The target is a cytochrome c domain-containing protein.

Target sequence: MKTITKYLCVFLFILFTSNEILAQESTWKAPESANDLKNPFSGNTLAANKGKMIFRQTCVLCHGMKGDGTGGGGVSLNPKPANFLSKRVKDESDGALFWKMSQGNPPMASYKDIFSEDQRWQLVTYIRVLENQQ

Starting nanobody, numbered sequentially along the chain: QVQLVESGGGLVQAGDSLRLSCAASGRTFSINVMGWFRQAPGKERERVASILVEVGSADYADSVKGRFTISRDNAKRTLYLQMNTLKPEDTAVYYCAALVSIGRLYWGQGTQVTVSS

Predicted complex (target, then binder):
């Protein structure tokens, strides 16, 4: 009887720890000062097309071709890649999105070194195009 | 993992040209973006040029536009920086960098470029 009780406790503990492995949504927030950053390319079609080229080569693996967070490289990530089409992301300012891709938050890399400020604004501008095509 | 090895640095005079090379090696993932950076003594590292590997689109810092050209030889897996009309202000350690498909940025060890007046 004592041996069966030990195995039962271990089995129940394993079941509870398995539930704790489930992926969690991101709580990542930009500082309020990021809202003061203004997109110089807002609504600019040429800038959005440049952003599309960058997005397809660097963001799609995790965020998906549509930007919906369903990219195959993101399936094991915690927190999950953002869905740019969500109300939460649509409600974020262009400055907050620019700040986030500049700063990074693992597993998402910082892009401020490899991409110029203009390129990061072009990416933000393309994300808004993706949102408007829905 | 990606390994990056720069070469082609040296001491030159103002007005001279120099060509930097960066050999990329490694076996696990595709390289999406490559770039050249530089760090002068007492200054922060700055981006000089970058290239989107698949489409070949290049971007340059204003300070080097028209003088420097970034290019890539896919067959040799080598990144180049052609530096023309060199100025003393171009004196720095030049670094190669590669952004890979998993979003990681790898750096070379750097090559010294010194431009004397």
């Amino acid at each position: 009887m004592k041996t069966i009780t030990k195995y039962l406790c271990v089995f129940l503990f394993i079941l509870f720890t398995s539930n704790e492995i489930l992926a969690q949504e991101s709580t990542w927030k930009a500082p309020e000062s990021a809202n003061d950053l203004k997109n110089p390319f807002s609504g600019n079609t040429l800038a959005a097309n440049k952003g599309k080229m960058i997005f397809r080569q660097t963001c799609v693996l995790c965020h998906g071709m549509k930007g919906d967070g369903t990219g195959g490289g993101g399936v094991s990530l915690n927190p999950k890649p953002a869905n740019f089409l969500s109300k939460r992301v649509k409600d974020e300012s262009d400055g907050a999105l620019f700040w986030k891709m500049s700063q990074g938050n693992p597993p998402m890399a910082s892009y401020k070194d490899i991409f110029s400020e203009d390129q990061r604004w072009q990416l933000v501008t393309y994300i808004r195009v993706l949102e408007n095509q829905q | 993992q990606v390994q990056l090895v720069e070469s082609g640095g040296g001491l030159v005079q103002a007005g001279d040209s120099l060509r930097l090379s960066c050999a990329a090696s490694g076996r696990t993932f595709s390289i999406n973006v490559m770039g050249w950076f530089r760090q002068a003594p007492g200054k922060e590292r700055e981006r000089v040029a970058s290239i989107l590997v698949e489409v070949g689109s290049a971007d340059y810092a204003d300070s080097v536009k028209g003088r420097f050209t970034i290019s890539r030889d896919n067959a040799k897996r080598t990144l180049y920086l052609q530096m023309n009309t060199l100025k003393p202000e171009d004196t720095a350690v030049y670094y190669c960098a590669a952004l890979v498909s998993i979003g990681r940025l790898y750096w070379g060890q750097g090559t010294q470029v010194t431009v004397s007046s």

Nothing was tested at the bench, so every structure and every change in binding described here is a computed prediction.

The Leu52Arg/Asp59Met/Ser101Arg variant was predicted to bind far less tightly than the parent, meaning the best design so far, here the starting nanobody. In the parent's CDR2, Leu52 had rested against Met53 and Ile54 of a target helix, and Asp59 against the target's Gln119. Ser101 in CDR3 had only grazed the target's Leu61. The variant could not be placed reliably on the target. A charged arginine plausibly suited the greasy Met53 and Ile54 surface poorly, but three simultaneous swaps left the cause open.

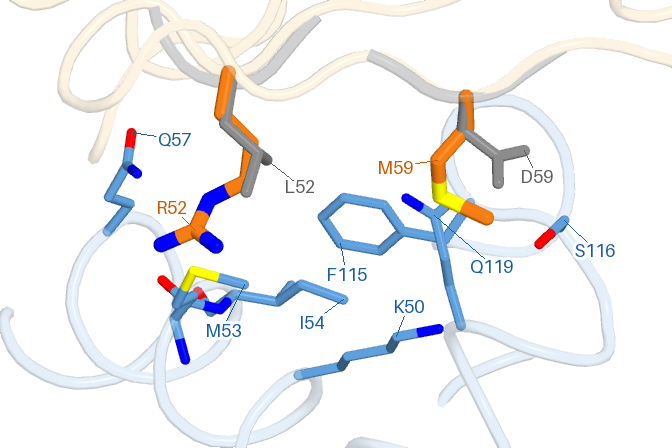
Leu52Arg and Asp59Met laid onto the parent's pose near target Met53, Ile54 and Gln119, with old side chains in gray, new ones in orange and target residues in blue. Here and below, any dashes link polar atoms that lie close in one sampled model; the discussion ignores those that don't recur across predictions.

Our model estimated that Ile102Leu boosted binding. Isoleucine at this CDR3 position had hardly reached the target's Leu61, whereas leucine settled against it. Elsewhere, the binder's Leu99 lost its contact with target Thr58, and Leu105 loosened from target Ile114. The two isomers differ in where they branch, so moving the branch away from the backbone may have let the loop sit more comfortably. This variant became the parent.

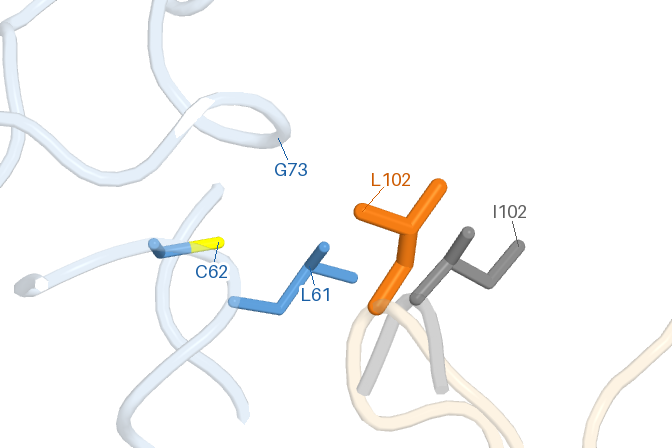
Ile102Leu beside target Leu61, Cys62 and Gly73.

In silico, Gly35Ser/Val55Arg/Leu99Tyr lowered affinity sharply. The binder's Gly35 had lain at the edge of target Ile114, and Val55 had brushed target Met53 and Gln57. Leu99 had been more involved, nestling against Tyr111 and Ile114 in a target loop. No dependable complex emerged. All three swaps added bulk, so crowding was a possible cause, though it could not be assigned to one position.

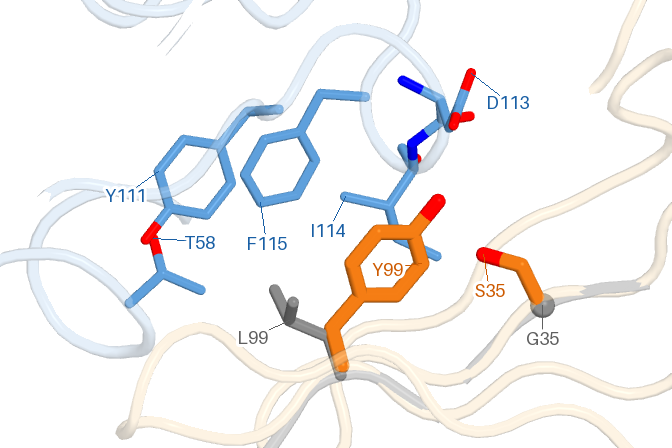
Leu99Tyr and Gly35Ser laid onto the parent's pose near target Thr58, Tyr111 and Ile114.

Under Leu52Trp/Val53His/Val55Gln, predicted binding was much worse. All three swaps fell in CDR2, where Leu52 had covered target Met53 and Ile54 and the two valines had only skimmed the same helix. The model found no convincing way to dock the variant. Tryptophan kept position 52 hydrophobic, but its large, rigid ring may not have fitted where leucine did. The two polar replacements could also have contributed.

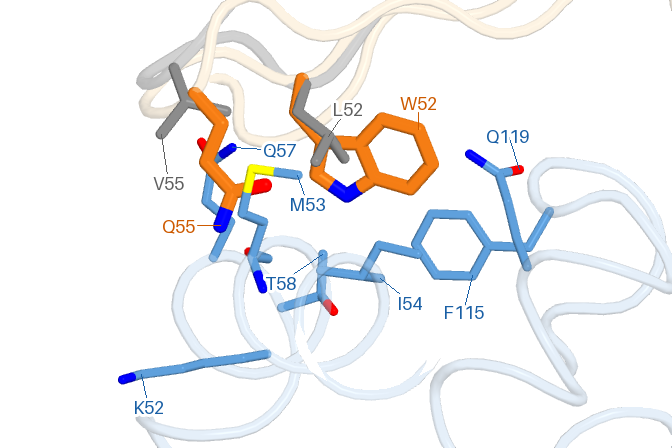
Leu52Trp and Val55Gln laid onto the parent's pose near target Met53, Ile54 and Gln57.

The binder with Val33His/Val55Gln/Leu102Val was a far weaker predicted hit than the parent. Val33 in CDR1 had sat against target Ile114 and Phe115, Leu102 had met target Leu61, and Val55 had been peripheral. The variant's position on the target was uncertain. A larger, polar histidine seemed a poor match for the two hydrophobic residues facing position 33, although that swap was not tested alone.

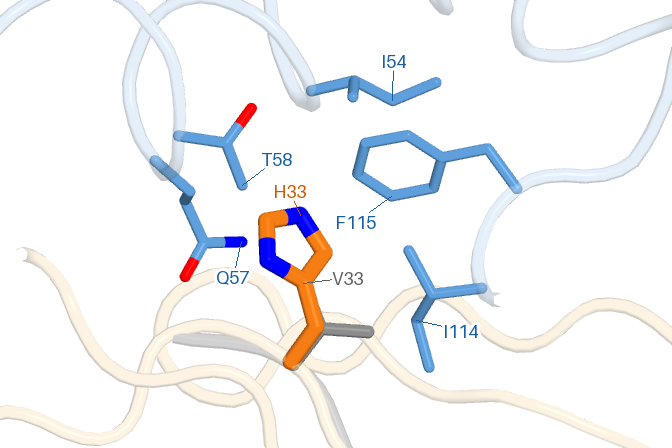
Val33His laid onto the parent's pose near target Ile54, Ile114 and Phe115.

For Asp59His, the prediction was greatly weakened binding. In this parent, Asp59 made a hydrogen bond to target Ser116 and leaned against target Gln119. With histidine there, no trustworthy binding mode remained. Because this was a single swap, it showed that position 59 was sensitive, perhaps because a small carboxylate fitted between these polar neighbours in a way that a ring could not.

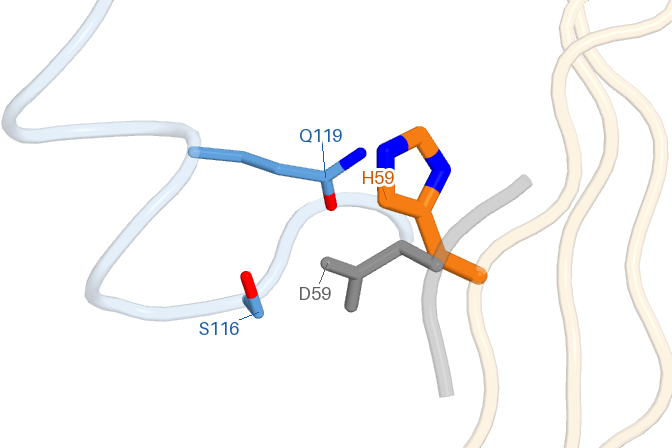
Asp59His beside target Ser116 and Gln119.

The Asp59Gln variant was also predicted to bind far less tightly than the parent. It too lacked a reliable placement, so nothing could be said to replace aspartate's contacts with target Ser116 and Gln119. Glutamine can form hydrogen bonds, but it is neutral and one carbon longer. Polarity alone was apparently insufficient, and the site seemed to need aspartate's short reach, its charge, or both.

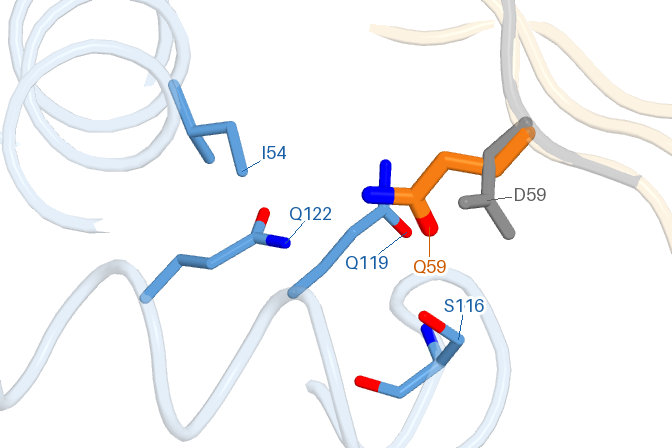
Asp59Gln laid onto the parent's pose near target Ser116, Gln119 and Gln122.

Our model estimated that Ser57Ile/Leu99Phe/Leu105Ile diminished binding greatly. Isoleucine at binder position 57 made firmer contact with target Met53 than serine had. However, Phe99 kept only Ile114 of leucine's two target partners, losing Tyr111, and Ile105 gave up the faint contacts with target Asp113 and Ile114. The binder's Asn32 also lost its hydrogen bond to the backbone of target Gln57. One new hydrophobic contact apparently did not make up for a poorer fit elsewhere.

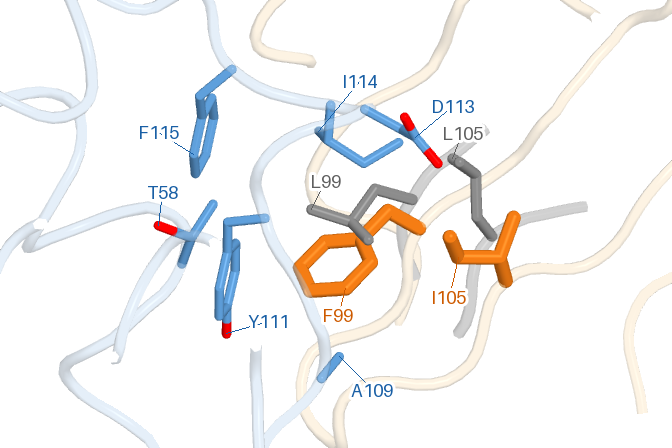
Leu99Phe and Leu105Ile near target Tyr111, Asp113 and Ile114.

In silico, Leu52Gly caused a large drop in affinity. Glycine removed the side chain that had lain across target Met53 and Ile54, and the model could no longer settle on a complex. The swap probably left that hydrophobic patch uncovered and may also have made CDR2 floppier. Together with the arginine and tryptophan variants, it suggested that position 52 needed a nonpolar side chain of about leucine's size.

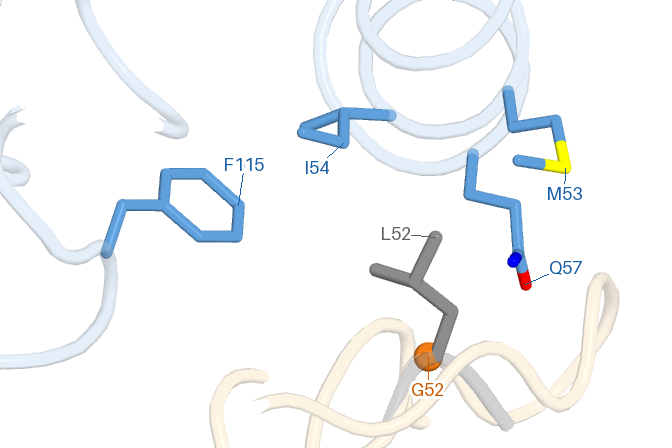
Leu52Gly laid onto the parent's pose near target Met53, Ile54 and Gln57.

Under Asn32Ala/Ser101Arg/Leu105Lys, predicted binding was much better. Leu105 had only skirted target Asp113 and Ile114, but lysine formed a salt bridge with Asp113 and a hydrogen bond to the backbone of target Ser110. A long, flexible side chain ending in a positive charge is well matched to an acidic residue beside exposed backbone. Ala32 gave up asparagine's hydrogen bond to target Gln57, and Arg101 only brushed target Gln57, Thr58 and Leu61. The lysine offered the most visible explanation, though this variant did not separate the three swaps. All three were carried into the new parent.

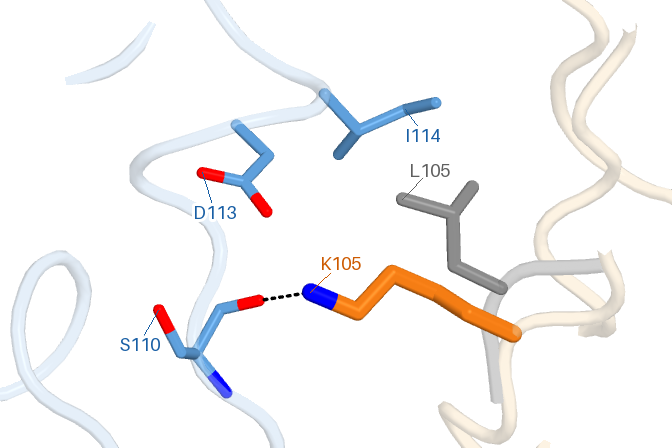
Leu105Lys beside target Ser110, Asp113 and Ile114.

The binder with Leu99His was a much weaker predicted hit than the parent. Histidine still touched target Tyr111 and Ile114, as leucine had. Farther along CDR3, however, Leu102 lost a contact with target Gly73, and Lys105 lost its hydrogen bond to target Ser110. A flat, polar ring may have suited this nonpolar spot less well and shifted the loop. Keeping the same neighbours did not guarantee an equally good fit.

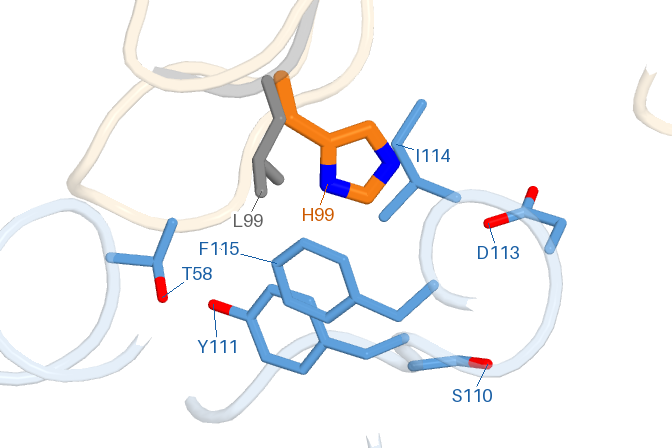
Leu99His near target Thr58, Tyr111 and Ile114.

For Ser50Thr/Leu102Asp, the prediction was improved binding. Threonine at position 50, like serine, made only glancing contact with target Ile114 and Gln119. Asp102 gave up leucine's contact with target Gly73 and scarcely reached target Leu61. Meanwhile, the binder's Lys105 came to rest against target Ile114, and its framework Arg47 drew away from that residue. These contacts did not readily explain the gain, but they showed that position 102 need not be hydrophobic. Both swaps were kept in the new parent.

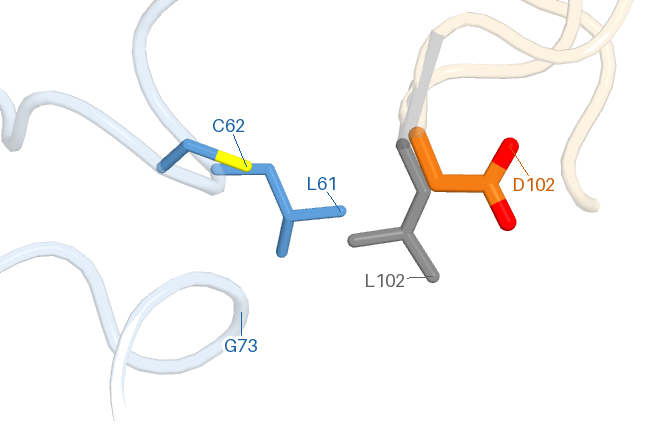
Leu102Asp beside target Leu61, Cys62 and Gly73.

The Ala32Thr/Thr50Ser/Lys105Leu variant was predicted to bind far less tightly than the parent. Leu105 still touched target Ile114 but could make neither the salt bridge to Asp113 nor the hydrogen bond to Ser110. Thr32 sat more loosely against target Gln57 than alanine had, and position 50 stayed marginal. The binder's Val55 gained a contact with Gln57. Losing lysine's polar interactions was a likely contributor, although the other swaps may have added to the cost.

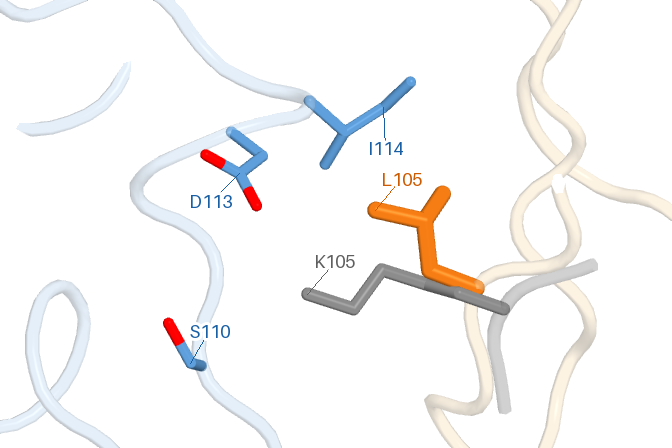
Lys105Leu beside target Ser110, Asp113 and Ile114.

Our model estimated that Glu54His/Leu99Asn cut binding severely. Glu54 in CDR2 had lain against target Gln57 and made a backbone hydrogen bond with it, while Leu99 had contacted target Thr58, Tyr111 and Ile114. No credible arrangement was found for the variant. Asparagine resembles leucine in shape but is polar, so it may have matched that largely nonpolar surface badly. The effect of His54 could not be separated out.

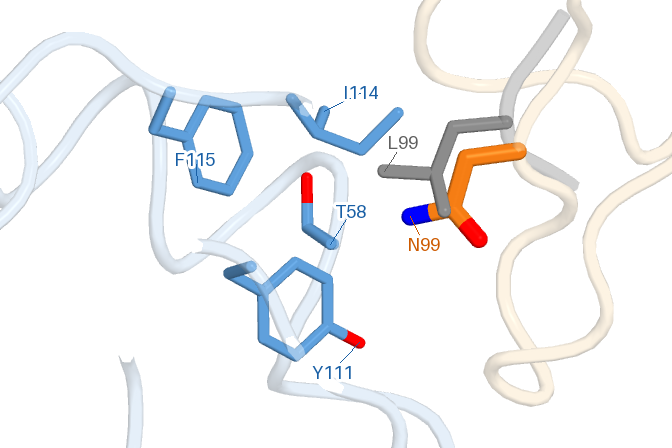
Leu99Asn near target Thr58, Tyr111 and Ile114.

In silico, Asp102Ser left affinity about the same. Serine, like aspartate, only grazed target Leu61, and the loss of a contact between the binder's Leu99 and target Ile114 had no evident cost. The negative charge at position 102 therefore seemed dispensable, as might be expected at the rim of an interface. The parent kept its aspartate.

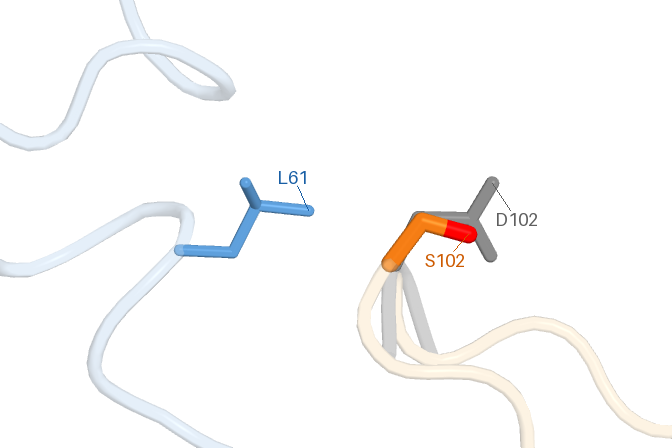
Asp102Ser beside target Leu61.

Under Glu54Phe/Asp59Tyr/Lys105Tyr, predicted binding was far worse. Aromatic rings replaced three charged binder residues: Glu54 against target Gln57, Asp59 against target Gln119, and Lys105 against target Ser110, Asp113 and Ile114. The variant could not be docked with any certainty. Tyrosine could not form lysine's salt bridge, and position 59 had already proved intolerant of change, so several causes were plausible.

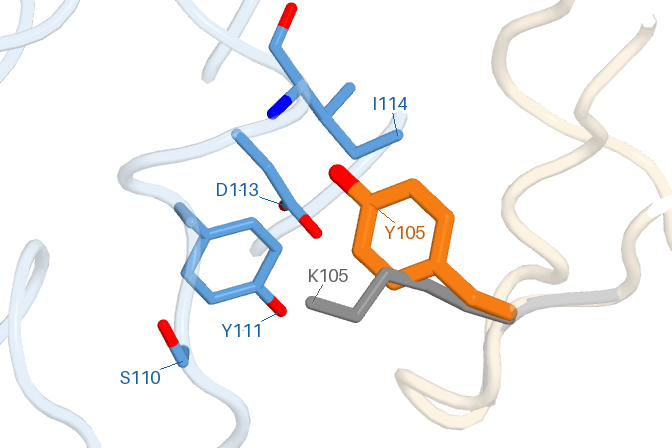
Lys105Tyr laid onto the parent's pose near target Ser110, Asp113 and Ile114.

The binder with Ala32Asp was a much weaker predicted hit than the parent. Alanine had fitted against target Gln57, whereas aspartate only brushed Gln57 and Thr58. The binder's Arg101 gained a contact with target Leu61, without rescuing the variant. Aspartate may have paid for bringing a charge close to the helix with no positive partner. Asparagine and threonine had also appeared here only in designs that ranked below this parent, consistent with a preference for a small, nonpolar residue.

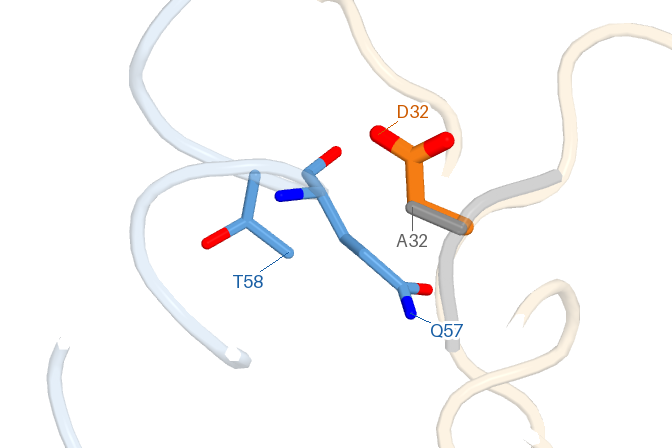
Ala32Asp beside target Gln57 and Thr58.

For Lys105Leu alone, the prediction was greatly weakened binding. The salt bridge to target Asp113 and the hydrogen bond to target Ser110 both disappeared, and leucine made only faint contact with Asp113 and Ile114. The binder's Ala32 also slipped from target Gln57. This reversal isolated position 105 and supported the inference that lysine's charged tip had supplied much of the earlier gain.

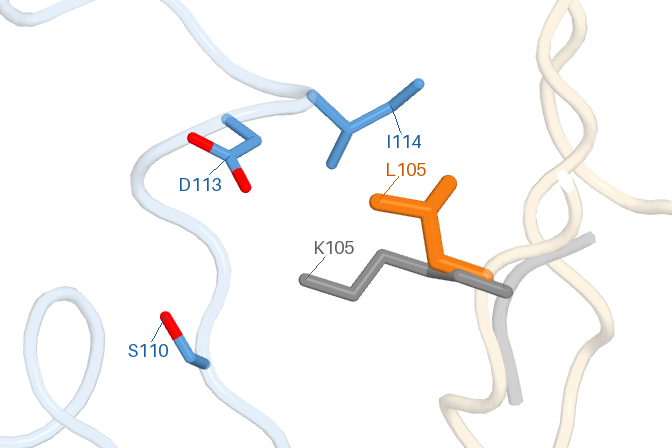
Lys105Leu near target Ser110, Asp113 and Ile114.

The best design overall was the parent established by Ser50Thr/Leu102Asp, differing from the start by Asn32Ala/Ser50Thr/Ser101Arg/Ile102Asp/Leu105Lys. It was predicted to bind far better than the starting nanobody, with a confidently modelled interface.

Final sequence: QVQLVESGGGLVQAGDSLRLSCAASGRTFSIAVMGWFRQAPGKERERVATILVEVGSADYADSVKGRFTISRDNAKRTLYLQMNTLKPEDTAVYYCAALVRDGRKYWGQGTQVTVSS

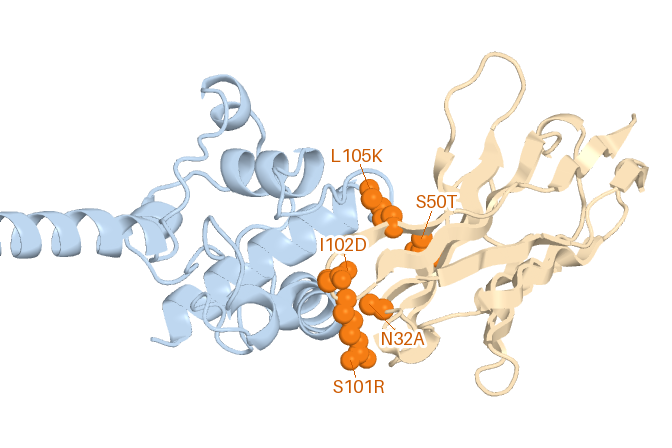
The whole final complex, with the target in pale blue, the binder in pale orange and the side chains that differ from the start as orange spheres.

Against this target, the predictions favored medium-sized hydrophobic side chains at the centre of the interface: the binder's Leu52 on target Met53 and Ile54, and Leu99 on target Thr58, Tyr111 and Ile114. Val33 and Phe37 also surrounded target Ile114, and Arg47 met target Ser116, though these three were never varied alone. Around that core, the predictions favored Lys105 to pair with target Asp113 and the Ser110 backbone, a short, acidic Asp59 beside target Gln119, and a small Ala32 against target Gln57. Glu54 also held Gln57, although it was changed only alongside other residues. Position 102 accepted aspartate or serine about equally, and the separate contributions of Thr50 and Arg101 remained unknown.

The predictions argued for avoiding rings or polar groups at position 99, much larger or smaller residues at 52, longer neutral residues at 59, a negative charge at 32, and loss of the positive charge at 105.